# Mutating a minibinder against a Rhodospirillales regulator

Our target was a regulator protein from Rhodospirillales, possibly a single domain of it.

Target sequence: MTTNRDVMLVDSDRLFCAALAALLDTTVFRISAEFSNLADATNAIRQGRRPDLILLNLQSGNPEELGHLKLLRSTASQARMVVLASEMTPQVLSGALQCGADGCLNKTMSCEALQRSLHLVMLGEAVFPRGIADLLMRSAVVDEPAAPASSAAPPALGNELSKREIEILRCLLGGQSNKAIARNLNITESTVKMHFKNVMRKIRAQNRTQAAVWAIQHGISPRLSA

We began with this 93-residue minibinder: DRSSRRISLREFLDRFREFLRAYERFRRSGSADDFDRFRPVFRRFLSYFRDSADTSPKFPPDGDDDFLVFSPGTFDDLEDAFNDLSREFRRRQ

In silico complex, binder last:
Amino acid sequence: MTTNRDVMLVDSDRLFCAALAALLDTTVFRISAEFSNLADATNAIRQGRRPDLILLNLQSGNPEELGHLKLLRSTASQARMVVLASEMTPQVLSGALQCGADGCLNKTMSCEALQRSLHLVMLGEAVFPRGIADLLMRSAVVDEPAAPASSAAPPALGNELSKREIEILRCLLGGQSNKAIARNLNITESTVKMHFKNVMRKIRAQNRTQAAVWAIQHGISPRLSA
Amino acid sequence: DRSSRRISLREFLDRFREFLRAYERFRRSGSADDFDRFRPVFRRFLSYFRDSADTSPKFPPDGDDDFLVFSPGTFDDLEDAFNDLSREFRRRQ
């Protein structure tokens, strides 16, 4: 019993697209549509195309590109979405996170790792480079080269997050799965999911990626797996 | 000469990775030197796998997943994309 996955590919690099189609021809991922830009992909979805997975390139993560990505995300709310990047810059990574992508992968990663990452995304996991928090912190440090310090935490503007909810966000930033979080906090996976639901509601996040971006923006430090 | 050799998945992935790394170096630099390094890598990749490709159905008949079956025209599409890239690069030089 096969579970073929319908893939929409969005990238202006025709050679890369042809190469990726050849690679994925060996897998359950079937590229059924290719577009050179995000606007055309969005239009196709509005006209009824329903991919299981969208693979897309962000060139620089500039505001215009991110506007198109946000529109695509909202238009294709049922699809998994993965950014493929030639260079994993803080701008590209931050854009993928802010727009709710389910993963951000380097185009130069091994083909086996790419295939495994796409399978994990289809199972509902978020797949991002190790050290995601470090990359985003480097972006902030570059903007403030000499300010060690006593940065005041931004004030909580609405609902207080509980101690447990903050710890779950720290584990999320550390790249931990729900199972890993449950082990590290000595609680059930069911309880982890409940806490995520409450956190999502309190911070107005739509998915794990948005929660991670919120946590970074609010000064929460990652907790790495012990 | 057409050989219907089966190609192992591992060998394909290794050669594919080599091709992609050379291509990404060229994409980052845009230089003629990196294009000249990339071109023979692509040509060897294409020739090796085109001559070895099997046009049989995509499912392995015995459940042996170590070997590849490609859709018809897969490598023609790759070659067409490369030729377009090459023409565009020359136009910009």
């Amino acid at each position: 019993m096969t579970t073929n996955r319908d893939v929409m590919l969005v990238d202006s690099d025709r050679l890369f697209c042809a190469a990726l189609a050849a690679l994925l021809d060996t897998t359950v991922f079937r590229i059924s549509a290719e577009f050179s830009n995000l606007a055309d992909a969005t239009n196709a979805i509005r006209q009824g195309r329903r991919p299981d997975l969208i693979l897309l390139n962000l060139q620089s993560g500039n505001p215009e590109e991110l506007g198109h990505l946000k529109l695509l995300r909202s238009t294709a709310s049922q699809a998994r979405m993965v950014v493929l990047a030639s260079e994993m810059t803080p701008q590209v990574l931050s854009g993928a996170l802010q727009c709710g992508a389910d993963g951000c992968l380097n185009k130069t990663m091994s083909c086996e790792a790419l295939q495994r990452s796409l399978h994990l995304v289809m199972l509902g996991e978020a797949v991002f480079p190790r050290g995601i928090a470090d990359l985003l912190m480097r972006s902030a440090v570059v903007d403030e080269p000499a300010a060690p310090a006593s940065s005041a935490a931004p004030p909580a503007l609405g609902n207080e997050l509980s101690k447990r909810e903050i710890e779950i966000l720290r584990c999320l930033l550390g790249g931990q799965s729900n199972k890993a979080i449950a082990r590290n906090l000595n609680i059930t996976e069911s309880t982890v999911k409940m806490h995520f639901k409450n956190v999502m509601r309190k911070i107005r996040a739509q998915n794990r990626t948005q929660a991670a971006v919120w946590a970074i923006q609010h000064g929460i430090s990652p907790r790495l797996s012990a | 000469d057409r050989s219907s050799r089966r190609i192992s998945l591992r060998e394909f992935l290794d050669r594919f990775r080599e091709f992609l790394r050379a291509y990404e170096r060229f994409r980052r630099s845009g230089s003629a030197d990196d294009f000249d390094r990339f071109r023979p890598v692509f040509r060897r990749f294409l020739s090796y796998f085109r001559d070895s490709a099997d046009t049989s159905p995509k499912f392995p008949p015995d459940g042996d997943d170590d070997f590849l079956v490609f859709s018809p025209g897969t490598f023609d599409d790759l070659e067409d994309a490369f030729n377009d890239l090459s023409r565009e690069f020359r136009r910009r030089q």

The site centred on a target helix presenting R14, L15, A18, A19, A22 and L23, flanked by D13 and the stretch from K107 to Q115. The binder approached it mainly through its first and third helices.

Every structure and binding change here was computed by a model, and none was measured. Each design was compared with the parent sequence, the best one so far, and mutations always refer to the binder.

## S4L and T55F

Our first design, S4L with T55F, left predicted affinity about the same. Both positions lay in loops with no lasting contact with the target, before or after. The new hydrophobic side chains apparently had nothing to bury against.

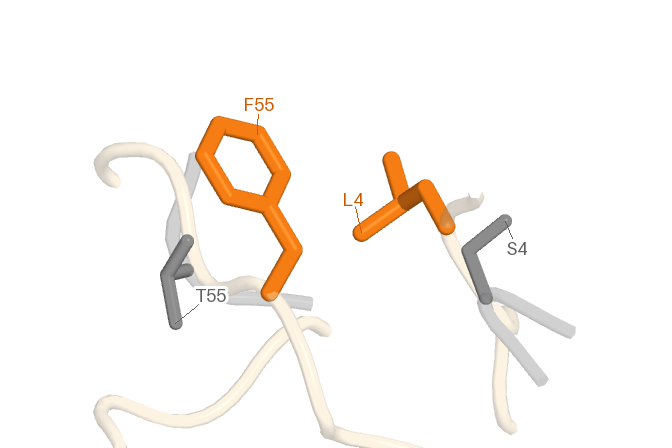
S4L and T55F, with no target residue near enough to draw; close-ups show old side chains in gray, new ones in orange and target residues in blue. Only one of the repeated predictions is pictured each time, with dashes for its possible hydrogen bonds; the discussion ignores those that don't recur across predictions.

## F19L and K58R

F19L with K58R was predicted to weaken binding, and the model could not place the binder reliably. In the parent sequence, F19 of the first helix rested on target L15 and A19, while loop residue K58 only grazed target R30. Losing the ring seemed the likelier cause, though the pair could not prove it.

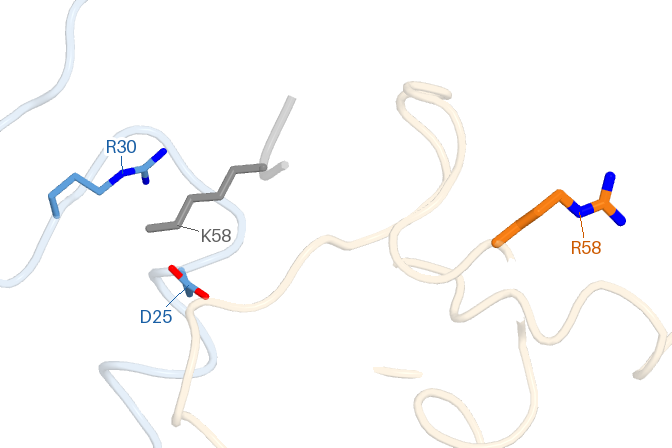
K58R, overlaid on the parent's pose, near target D25 and R30.

## S4L and D14R

Pairing S4L with D14R made little difference to predicted binding. Position 14 sat on the first helix but engaged the target with neither charge, and position 4 again stayed clear. We kept the starting sequence.

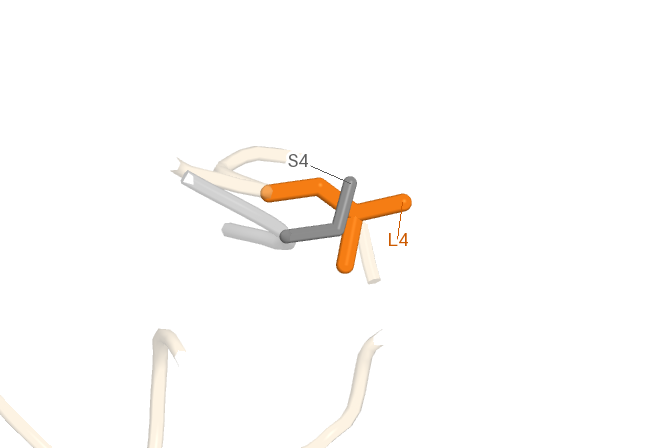
S4L, with no target residue within drawing range.

## F16Y and F70Y

With F16Y and F70Y, predicted affinity held roughly steady. In the first helix, Y16 preserved the phenylalanine's packing against target A19, L23 and C111, and added a hydrogen bond to the A19 backbone. On the second strand, Y70 gave up target T26 and merely brushed D25. A gain and a loss may have cancelled, and neither mutation was kept.

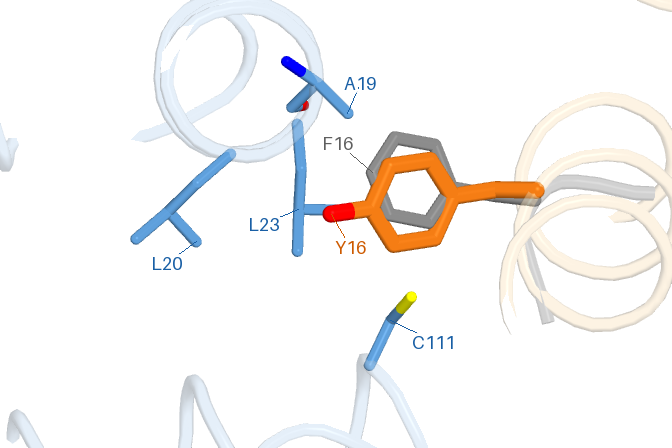
F16Y among target A19, L20, L23 and C111.

## L13E and L78V

L13E with L78V was predicted to strengthen binding. Binder L13, in the first helix, had touched only target C111. Glutamate lay along S110, C111 and E112 and hydrogen-bonded to the E112 backbone, despite that residue's like charge. In the third helix, the smaller V78 kept target A18 but lost A19.

Elsewhere, binder F12 reached target C111, and binder L20 reached T108. The backbone bond was a plausible benefit, but the mutations were not tested separately. Both entered the parent sequence.

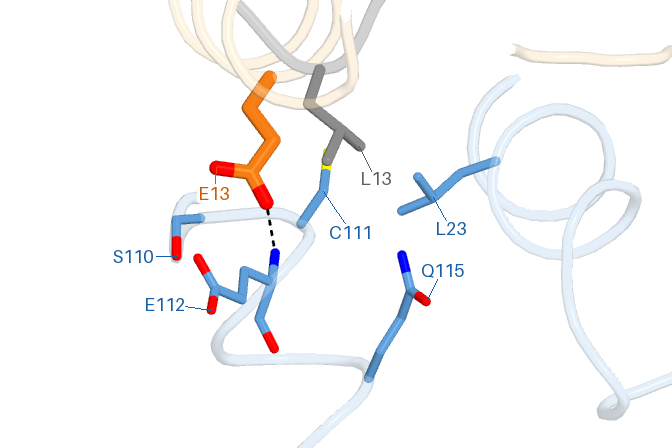
L13E beside target S110, C111, E112 and Q115.

## L9F and F19Y

Predicted affinity fell sharply with L9F and F19Y, and no dependable pose emerged. Binder L9 had made no regular contact, whereas tyrosine at 19 would bring a hydroxyl toward nonpolar target L15 and A19. Suspicion therefore fell on position 19.

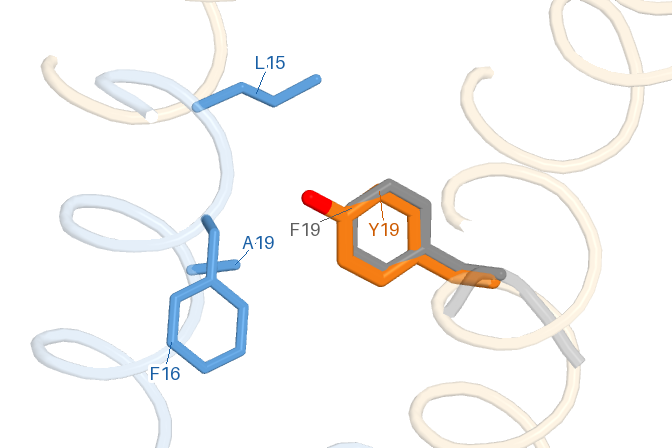
F19Y with target L15, F16 and A19.

## L20I and S47R

L20I with S47R gave higher predicted affinity. In the first helix, isoleucine kept the leucine's contact with target T108 and also met target F16, perhaps because branching nearer the backbone fitted that surface better. Position 47, in the second helix, stayed off the interface. The contacts pointed to I20 without isolating it, and we carried both forward.

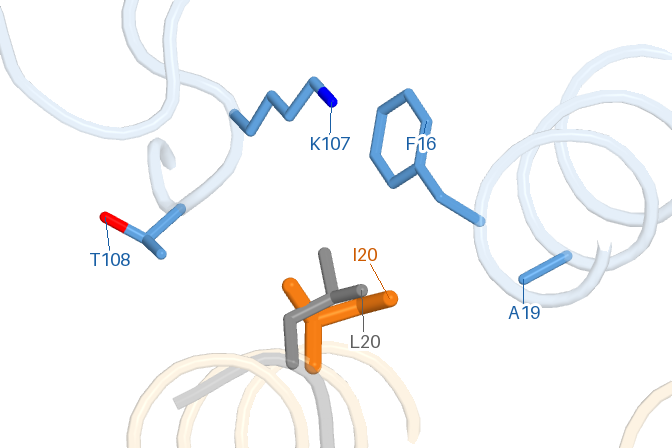
L20I near target F16, A19, K107 and T108.

## F19Y

On its own, F19Y was predicted to weaken binding greatly. The binder again lacked a reliable pose, so an added hydroxyl was enough to do the damage. The phenylalanine's place against target L15 and A19 probably offered neither room nor a partner for a polar group.

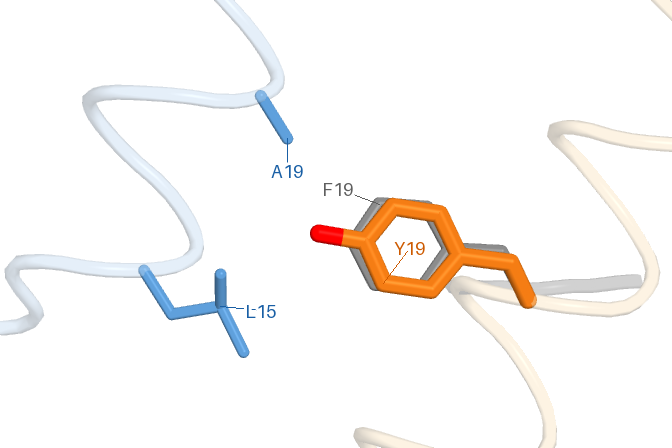
F19Y, superimposed on the parent's pose, against target L15 and A19.

## F16H and F75I

F16H with F75I made predicted affinity much lower, leaving the pose uncertain. Binder F16 had covered target A19, L23 and C111, and F75 in the third helix had leaned on A22. Histidine is smaller and more polar, and isoleucine lacks a flat ring, so either could have loosened this hydrophobic packing.

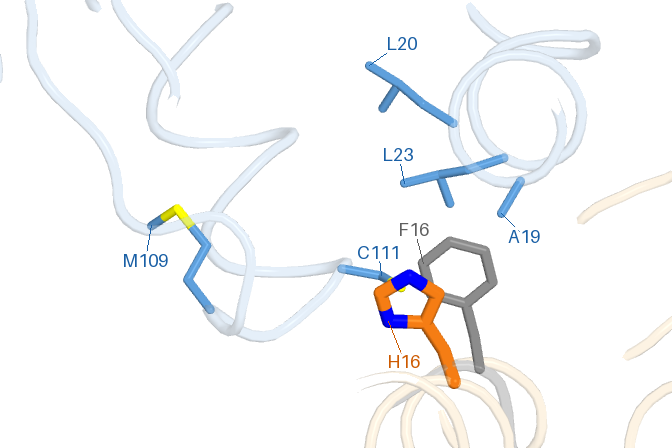
F16H surrounded by target A19, L20, L23, M109 and C111.

## F16L and F70Y

A large predicted loss followed F16L with F70Y, and the model settled on no binding arrangement. The original rings had met target A19, L23 and C111 from position 16, and T26 from position 70. F70Y had been tolerated alongside F16Y in an earlier parent, which suggested that position 16 needed a large aromatic ring.

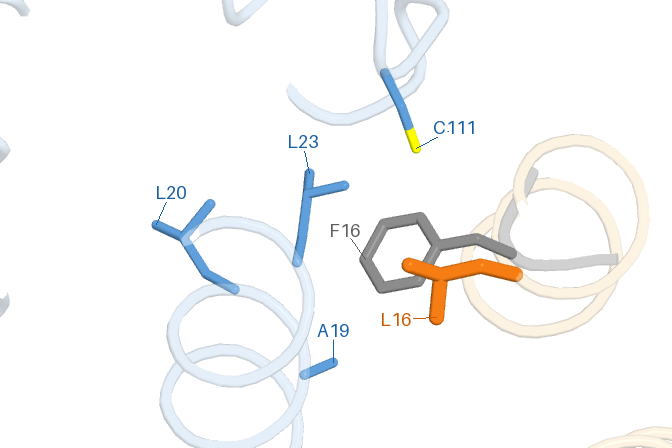
F16L facing target A19, L20, L23 and C111.

## R17E

The single mutation R17E was predicted to strengthen binding. Arginine, in the first helix, had rested on target S110. Glutamate kept that contact, extended it to C111 and hydrogen-bonded to the C111 backbone. A carboxylate can accept a bond from a backbone NH, which arginine's side chain cannot, and that may explain the gain.

Meanwhile, binder E13 stopped packing against like-charged target E112 and bonded to Q115, while binder F75 lost target A22. R17E joined the parent sequence.

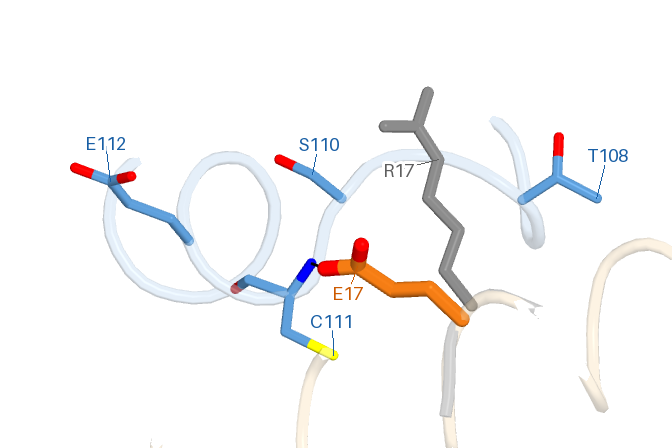
R17E alongside target T108, S110, C111 and E112.

## F19E

F19E lowered predicted affinity drastically, and the binder could not be placed with confidence. It traded the ring on target L15 and A19 for a charge, which is costly to bury. With the leucine and tyrosine designs, this suggested a need for both phenylalanine's shape and its nonpolar character.

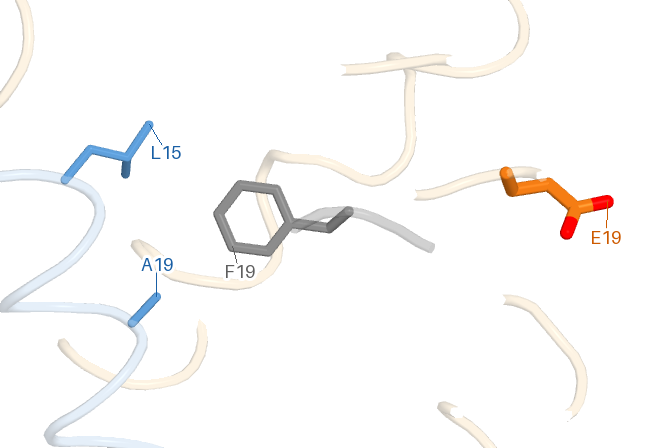
F19E, set onto the parent's pose, by target L15 and A19.

## Y23Q and A81F

Y23Q with A81F was predicted to bind far more weakly, with no trustworthy pose. Binder Y23, in the first helix, had hydrogen-bonded to target D13 and packed against D13 and L15, a dual role glutamine might not fill. In the third helix, A81 had sat against target R14 and L15, where a ring might not fit.

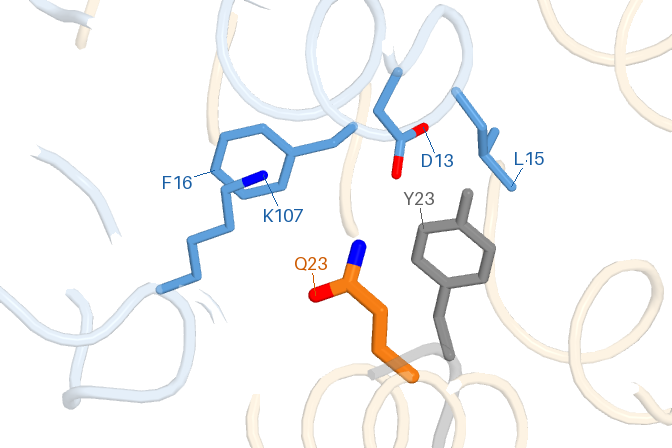
Y23Q, overlaid on the parent's pose, near target D13, L15, F16 and K107.

## F38Y and V78F

Combining F38Y and V78F brought a steep drop in predicted affinity and an unresolved pose. Binder F38 had reached target L15 from the second helix, and V78 had touched target A18. A hydroxyl beside the leucine or excess bulk against the helix could have been responsible.

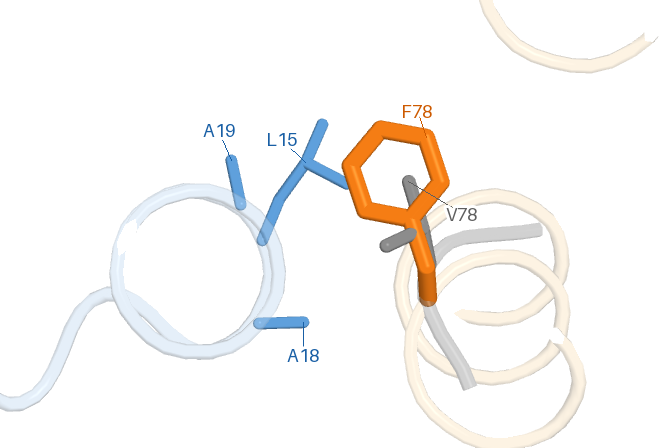
V78F opposite target L15, A18 and A19.

## R27Q and R28L

R27Q with R28L left predicted binding essentially unchanged. In the first helix, the salt bridge from binder R27 to target D13 became a hydrogen bond, and L28 only skimmed target E87, where arginine had packed. A neutral polar partner apparently sufficed for D13. The parent sequence stood.

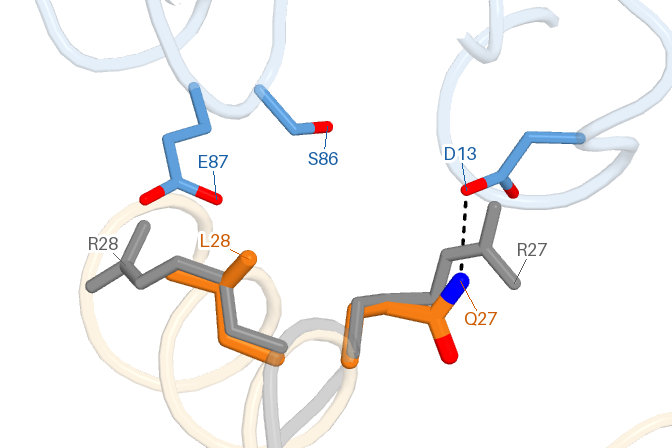
R27Q and R28L with target D13, S86 and E87.

## T74I and D84W

Predicted affinity was far lower with T74I and D84W, and no convincing pose remained. In the third helix, T74 had rested on target A22, and D84 had formed a salt bridge with target R14. Tryptophan could not supply that charge, though the larger isoleucine may also have crowded A22.

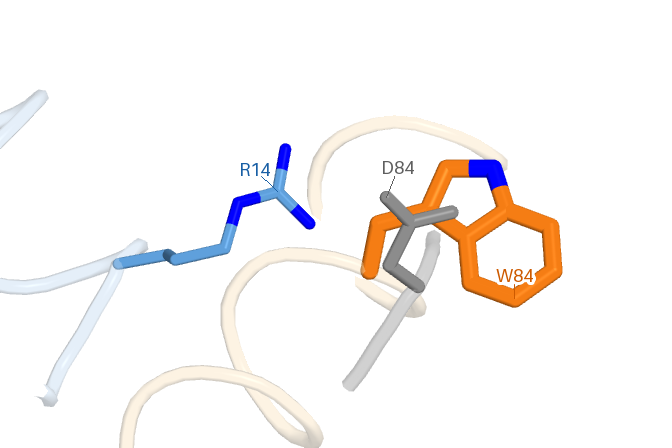
D84W, placed on the parent's pose, beside target R14.

## D77Y and L85Y

D77Y with L85Y was predicted to weaken binding severely. Both lay in the third helix. Binder D77 had grazed target A18, whereas Y77 packed against it and hydrogen-bonded to target E34. Y85 lost the leucine's faint touch on target L15. These contacts did not explain so large a loss.

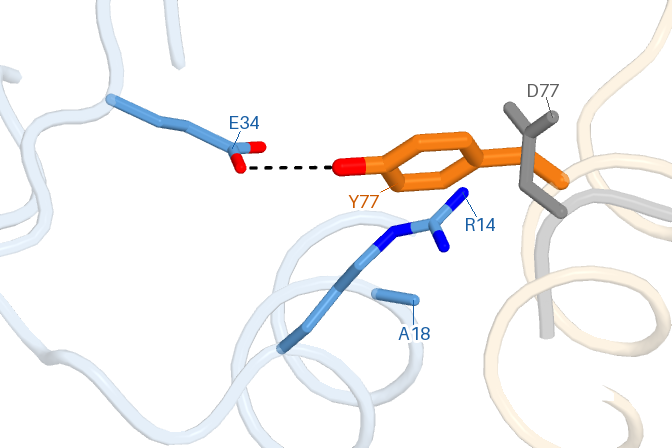
D77Y near target R14, A18 and E34.

## Y23I and F38W

Y23I with F38W also gave much lower predicted affinity, without a credible pose. Isoleucine could not reproduce the tyrosine's hydrogen bond to target D13, and tryptophan enlarged the ring lying on target L15. Either might have disrupted the packing around that leucine.

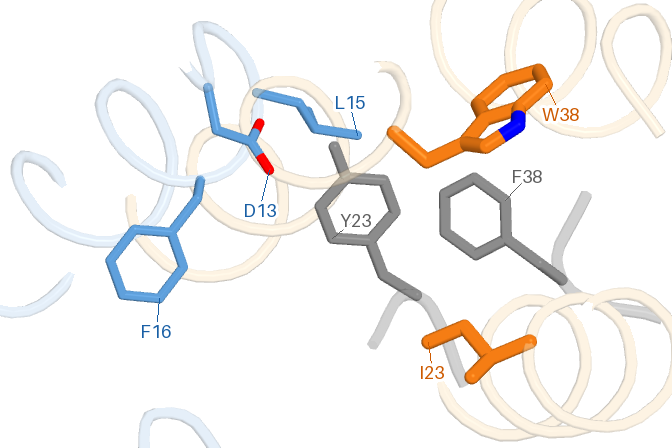
Y23I and F38W, overlaid on the parent's pose, around target D13, L15 and F16.

## What the target wanted

The best design carried L13E, R17E, L20I, S47R and L78V. Its interface was modelled with confidence, and its predicted affinity was far higher than at the start.

Final sequence: DRSSRRISLREFEDRFEEFIRAYERFRRSGSADDFDRFRPVFRRFLRYFRDSADTSPKFPPDGDDDFLVFSPGTFDDVEDAFNDLSREFRRRQ

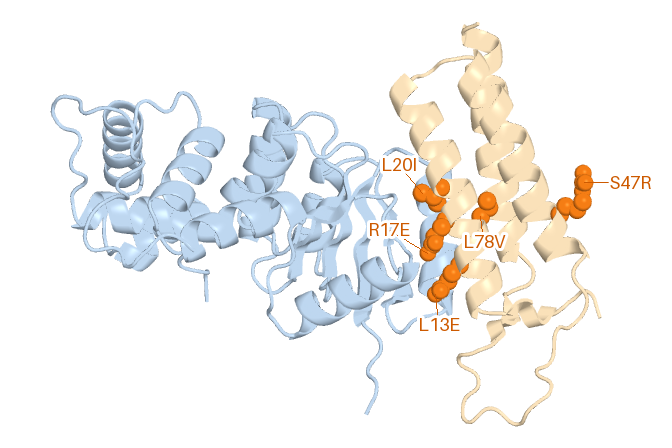
The final complex, with the target in pale blue, the binder in pale orange and side chains changed from the start as orange spheres.

The predictions favored a closely fitted hydrophobic centre: binder F19 on target L15 and A19, and phenylalanine, or possibly tyrosine, at binder position 16 over target A19, L23 and C111. Paired mutations gave more tentative support for binder I20 against target F16 and T108, binder F38 on target L15, and compact side chains at binder positions 74, 78 and 81.

Around that centre, they favored polar partners. The clearest was binder E17 at the target C111 backbone, alongside binder E13 at target Q115. Binder Y23 on target D13 and binder D84 on target R14 also appeared worth keeping, while position 27 accepted arginine or glutamine.

The predictions argued against adding a hydroxyl or charge at binder position 19, shrinking the central rings, or putting bulky aromatics along the third helix. Mutating only positions away from the interface brought no predicted gain.